Engineer: The target is the KH type-2 domain of small ribosomal subunit protein uS3 from Methanococcus maripaludis: IDEYFKTKLVRAGYSHIDLKKTPIGTRITVFAEKPGFVIGRKGKMVKELTETLAKEYAVKNPQIEVKQVE

The starting design is an 82-residue minibinder: PSRADIVRAITARVIAAIKALDVDTDEPGIQQVMRLTQQATDDYLDETGIKVSDDEWAIIFDRVFARSKRAARAIQAAKANQ

Folding the sequences together gives this model.
């Protein structure tokens, strides 16, 4: 998963992810310098990332949060 | 106007809209900042005919989001000192 995000989010200044399992799914916190590139216009990028985690990586109910790193 | 001027103008509009919300709401979340940013870029397009690029949109979002986080932290620090 981390290598996928690293490759996909190069322009966002990707740093790392934090995965936490919750009773209802998996919370993925993405740390990047430019959260706007992680989200994308109209949320297109974050929606694509969420879909890929569900379909390609079989992540149950993925919930992506974005935090800006300095 | 230059591309930098366009980015600054739209950024200022989104920040003003967020400040107007501070009275009625907590720190705006990603969805709210995204909505306000999209609205401001659409309004600017309607007024000027100038469309921002995806890169410019992301820059505007990043500036607004960083600004809103800083403001929220200042408010939380003030409350903690009460």
């Amino acid at each position: 998963i981390d290598e996928y995000f690293k490759t996909k989010l190069v322009r966002a200044g990707y740093s790392h992810i934090d995965l936490k399992k919750t009773p209802i799914g998996t919370r993925i916190t993405v740390f990047a310098e430019k959260p706007g590139f992680v989200i994308g216009r109209k949320g297109k990028m974050v929606k694509e990332l969420t879909e890929t985690l569900a379909k390609e990586y079989a992540v149950k109910n993925p919930q992506i949060e974005v935090k800006q790193v300095e | 106007p230059s591309r930098a001027d366009i980015v600054r103008a739209i950024t200022a509009r989104v920040i003003a809209a967020i400040k107007a919300l501070d009275v009625d709401t907590d720190e705006p979340g990603i969805q709210q900042v995204m909505r306000l940013t999209q609205q401001a870029t659409d309004d600017y397009l309607d007024e000027t005919g100038i469309k921002v690029s995806d890169d410019e949109w992301a820059i505007i979002f990043d500036r607004v989001f960083a600004r809103s986080k800083r403001a929220a932290r200042a408010i939380q620090a003030a409350k903690a000192n009460q």

How does it sit?

Analyst: All structures and binding changes here are computed predictions, unconfirmed by measurement. The binder's third helix lays W57, A58, F61 and F65 over the target's stretch from P35 to R41. Binder D55 forms a salt bridge with target R11, and binder D62 hydrogen-bonds to the backbone of target G36. From helix 2, I30 and M34 rest against target I39.

Engineer: The first trial is D5E, in the binder's helix 1.

Analyst: Predicted binding is unchanged. Neither acidic side chain keeps contact with the target. The starting design remains the reference, meaning the best design so far, on which each trial builds.

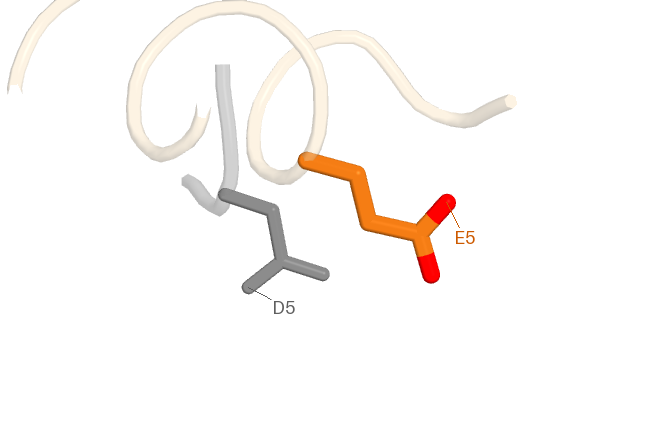
D5E is shown with the old side chain gray and the new one orange; target residues, blue in close-ups, are too distant to appear. The close-ups each come from a single predicted structure, whose polar contacts are dashed; only those that persist from model to model count as bonds in the text.

Engineer: What about A58L, in helix 3?

Analyst: It ranks lower and is dropped. Alanine fits against target G36 and F37, whereas the leucine variant has no reliable placement. A bulky hydrophobic branch may fit poorly so near the target's backbone.

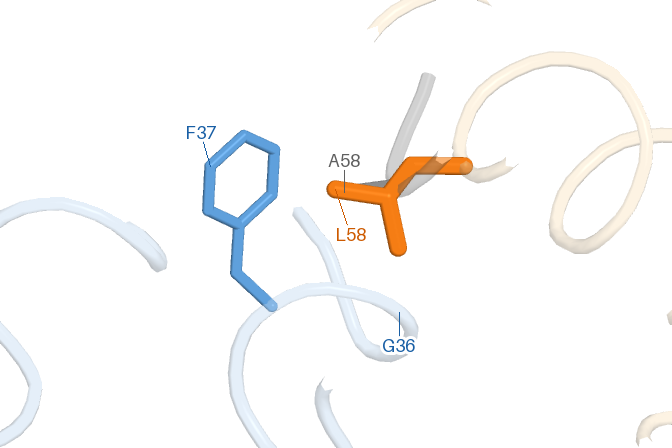
A58L is shown with target G36 and F37.

Engineer: And D24G, in a loop?

Analyst: It is predicted to be harmless, but is not kept. Neither residue steadily touches the target.

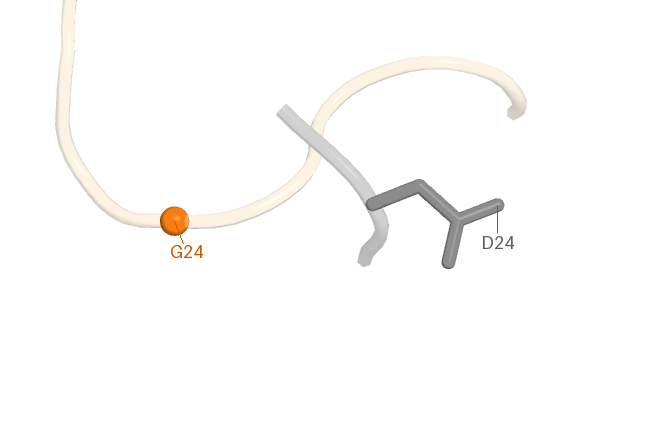
D24G is shown with the old binder laid onto the new pose and no target residue nearby.

Engineer: How does S53L+A58R fare?

Analyst: The pair is inferior by the score, so the reference stays. Binder loop residue S53 only grazes target R41, while A58 lies against the target directly. With both replaced, the pose is uncertain. Crowding by arginine is plausible, but neither substitution is isolated.

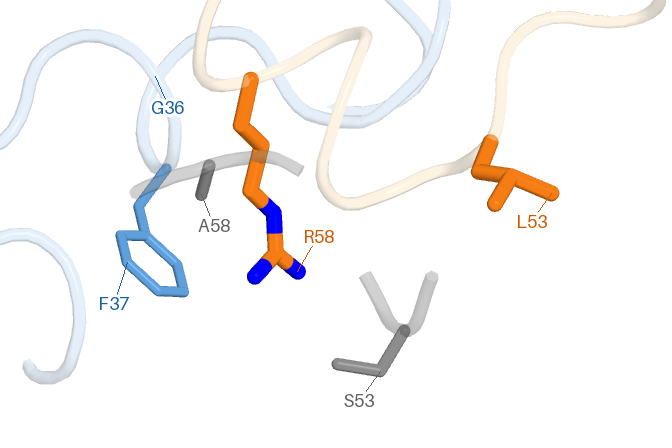
S53L+A58R is shown beside target G36 and F37.

Engineer: What does A58W+F61Q do in helix 3?

Analyst: It is predicted to impair binding and is discarded. The binder's F61 ring covers target P35, G36 and I39, and the variant finds no dependable pose. Either losing that hydrophobic cover or adding a large ring at 58 could be responsible.

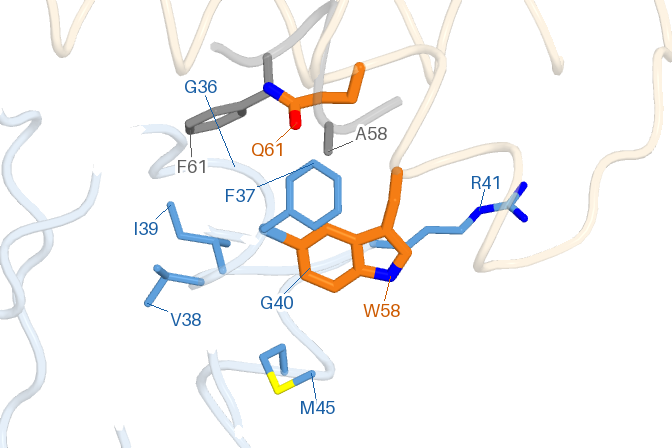
A58W+F61Q is shown with target residues including G36, F37 and I39.

Engineer: And D55Q+F65R, on the same helix?

Analyst: Predicted binding is reduced, and neither is kept. Glutamine lacks the charge that pairs with target R11, and arginine replaces the ring resting on target P35. The new pose is unresolved, and the two effects cannot be separated.

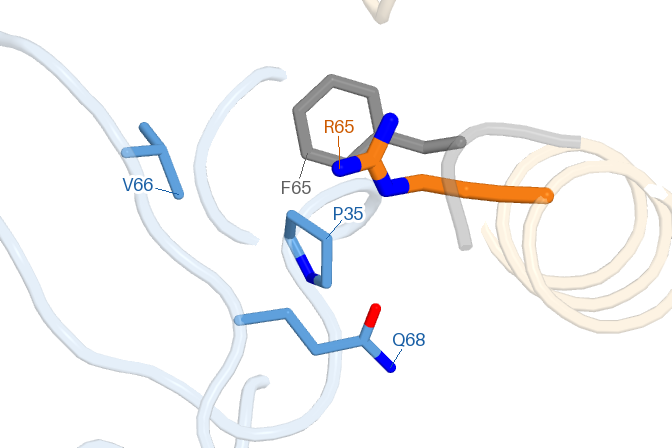
F65R is shown with target P35, V66 and Q68.

Engineer: What happens with W57S alone?

Analyst: It is predicted to be harmful, so tryptophan stays. Its broad ring lies across target G36, G40 and R41, while the serine variant cannot be placed with confidence. Glycines leave backbone exposed for a flat ring to cover, and serine is probably too small for that.

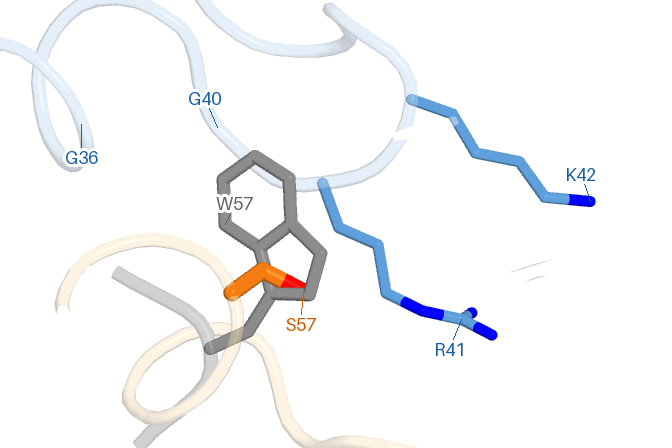
W57S is shown with target G36, G40, R41 and K42.

Engineer: The next trial is I30V+D54Q+F61E, across helices 2 and 3.

Analyst: It ranks lower and is set aside. In the reference, binder I30 touches target I39 and V66, and binder D54 brushes target R41. The variant has no clear pose. Putting a charge in the hydrophobic site of binder F61 may be costly, though the other substitutions could contribute.

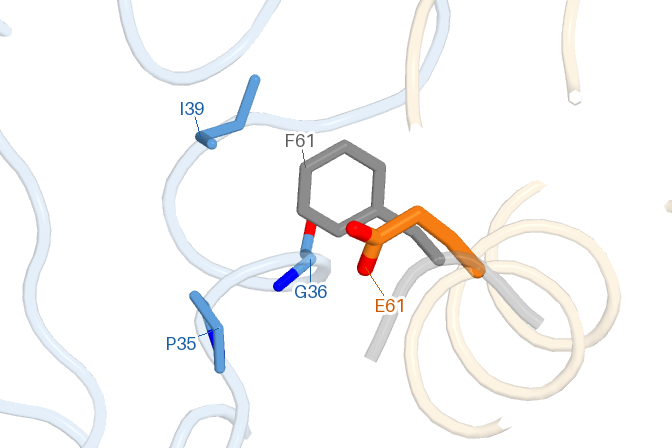
F61E is shown with target P35, G36 and I39.

Engineer: What about S53Q+A58F+F61L?

Analyst: This too is inferior by the score, and the reference holds. No trustworthy pose emerges. Leucine is hydrophobic but may not replace a ring over target P35 and I39, and phenylalanine at 58 may crowd target G36 and F37. No single substitution can be blamed.

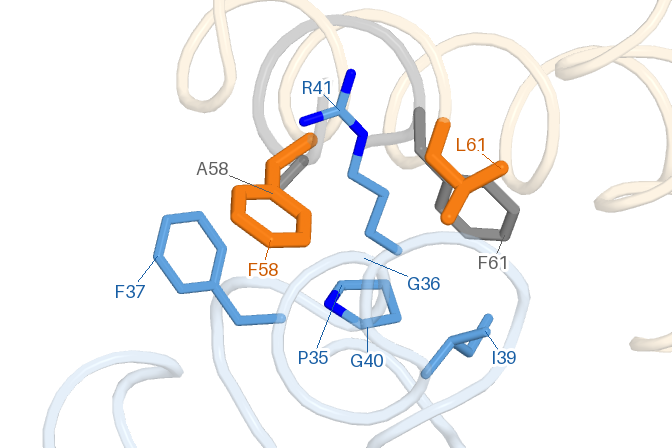
A58F+F61L is shown with target residues including P35, G36, F37 and I39.

Engineer: And the charge reversal D62R, in helix 3?

Analyst: It is predicted to impair binding and is not adopted. Aspartate lies against target K34 and accepts a hydrogen bond from the backbone of target G36. The arginine variant lacks a settled pose, plausibly because its side chain cannot accept that bond and brings positive charge near a lysine.

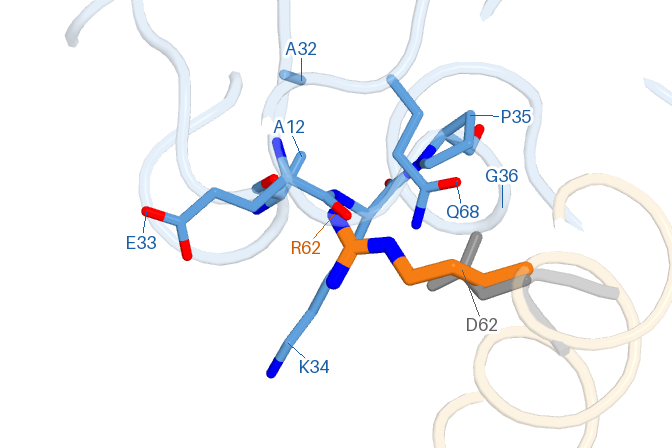
D62R is laid onto the earlier design's pose, with target residues including K34, P35 and G36.

Engineer: How does M34Q+K51D+F65Y do?

Analyst: It ranks higher and becomes the reference. Binder Q34 keeps methionine's contact with target I39. In the loop, K51 has no steady partner, but D51 forms a salt bridge with target R41. Binder Y65 retains target P35 and also reaches Q68. Elsewhere, binder D54 pairs with target K44 and binder K69 hydrogen-bonds to target Q68, while W57 loses target G36. Better charge matching may help, but the credit belongs to the set.

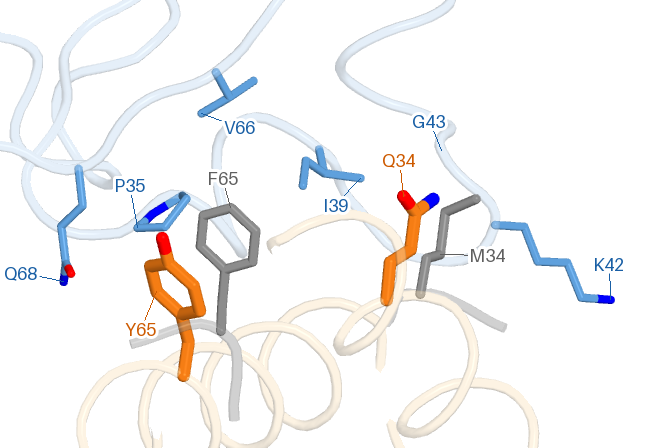
M34Q+F65Y is shown with target residues including P35, I39, V66 and Q68.

Engineer: From there, what about A58R+I59F+F61R?

Analyst: Predicted binding is greatly reduced, so none carries forward. Binder A58 and I59 both touch target F37, and F61 covers the neighbouring hydrophobic patch. The variant has no reliable pose. Long cationic side chains probably suit neither that patch nor its basic surroundings.

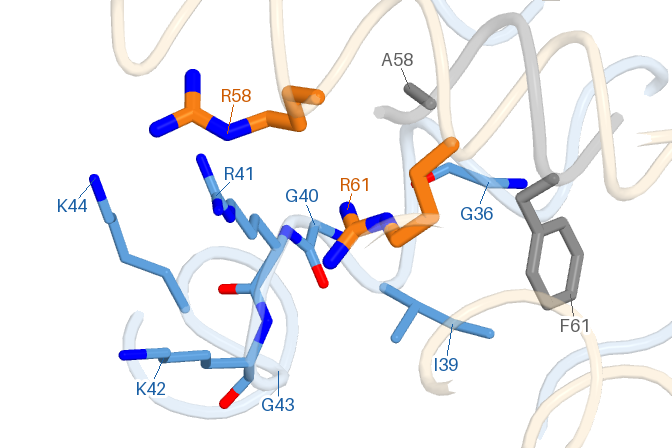
A58R+F61R is laid onto the earlier design's pose, with target residues including G36, I39 and R41.

Engineer: And D5E+A40G, in helices 1 and 2?

Analyst: The pair ranks far higher and is the new reference. Neither position holds a target contact before or after. Elsewhere, binder E27 now meets target K67, and binder Q31 and Q34 hydrogen-bond to the backbone of target V66. Since D5E alone is neutral in the starting design, glycine may be letting helix 2 settle differently, but A40G is not tried alone.

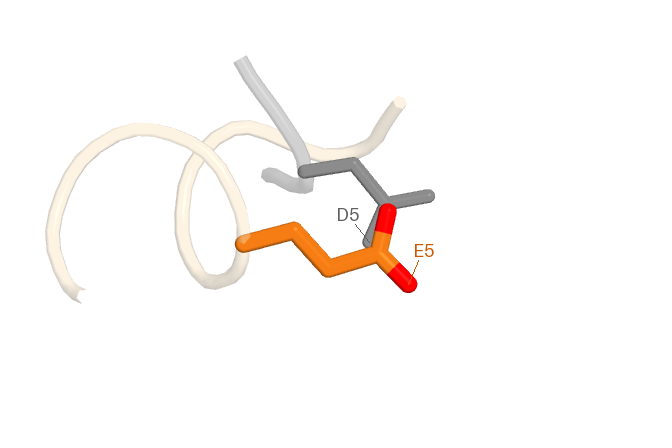
D5E is shown with the old binder laid onto the new pose and no target residue in range.

Engineer: What comes of V52L+F61I+D62A?

Analyst: It is predicted to be very harmful and is rejected. Binder V52, in the loop, makes a backbone hydrogen bond to target R41, which leucine could in principle keep. Losing the F61 ring and the bond from D62 to target G36 seems a likelier cause, though the new pose is too uncertain to tell.

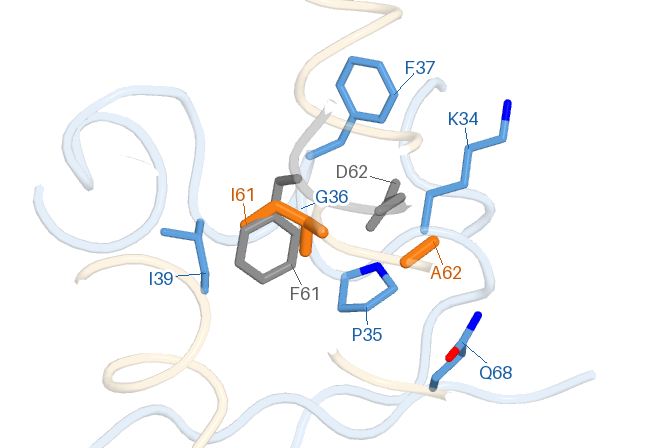
F61I+D62A is shown with target residues including K34, P35, G36 and I39.

Engineer: What about E27D+D62P?

Analyst: It is far inferior by the score, and the reference stands. Binder position 27 trades a salt bridge with target K67 for one with the target's R27. Proline at 62 loses the hydrogen bond to target G36, only skims the surface, and may distort helix 3. Some contacts appear elsewhere, but binder F61 leaves target P35 and binder Q31 releases target V66, suggesting a shifted interface.

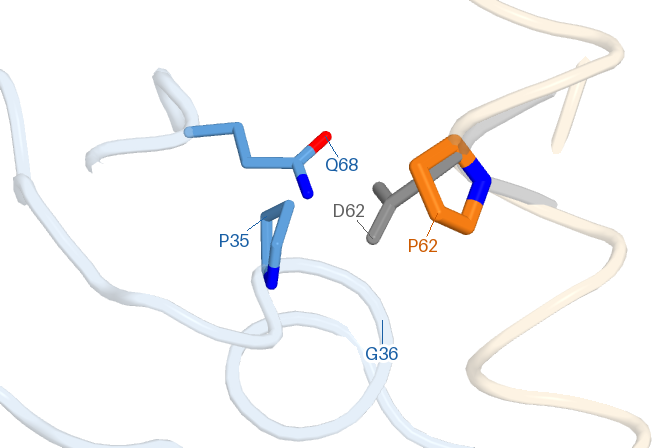
D62P is shown with target P35, G36 and Q68, the old binder laid onto the new pose.

Engineer: And A12P, in helix 1?

Analyst: It is predicted to improve binding and joins the reference. Neither residue steadily contacts the target, although binder L45 gains contact with target R41, and binder I59 with target F37. Proline might adjust how the helices sit together, but the contacts do not establish a cause.

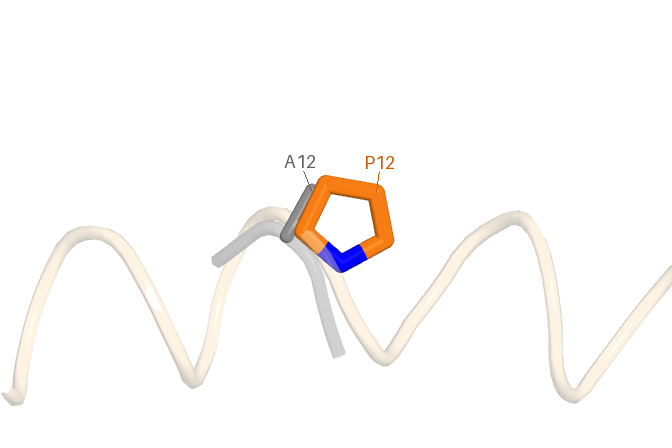
A12P is shown with no target residue close enough to draw.

Engineer: What does A58N do?

Analyst: Predicted binding is about unchanged, so alanine stays. Asparagine touches the same target G36 and F37. Binder V52 gains a backbone hydrogen bond to target R41, while binder L45 and D46 lose that arginine and D55 loses target F37. Position 58 evidently tolerates a compact polar residue, although the leucine trial uses a different reference.

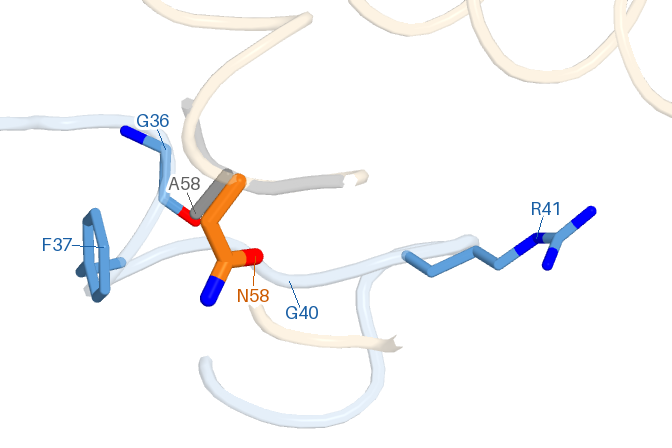
A58N is shown with target G36, F37, G40 and R41.

Engineer: Which design is best overall?

Analyst: The one carrying D5E+A12P+M34Q+A40G+K51D+F65Y ranks far above the start and has a confidently predicted interface: PSRAEIVRAITPRVIAAIKALDVDTDEPGIQQVQRLTQQGTDDYLDETGIDVSDDEWAIIFDRVYARSKRAARAIQAAKANQ

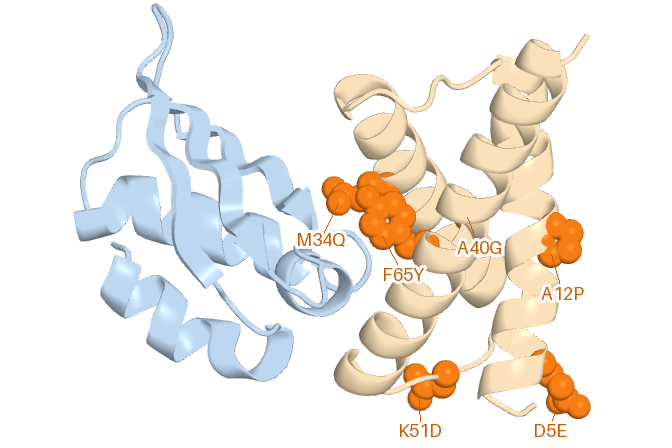
The final complex is shown with the target pale blue, the binder pale orange and side chains that differ from the start as orange spheres.

Engineer: What does this target want from a binder?

Analyst: The predictions favor aromatic side chains at binder 57, 61 and 65 over the target's P35 to R41 stretch, alanine or asparagine at 58, and aspartate at 62 bonding to the backbone of target G36. Single substitutions support the choices at 57, 58 and 62, while the evidence for 61 and 65 comes from combinations.

Around that core, they favor acids facing basic residues: binder D46 with target R41 and K42, D54 with target K44, and D55 with target R11. The D51 salt bridge is absent from the final interface. Binder glutamines 31 and 34 hold the backbone of target V66, and positions away from the interface can matter too.

They disfavor serine at 57, leucine at 58 and arginine at 62, along with combinations that put large residues at 58, remove the ring at 61 or 65, or give up the aspartate at 62.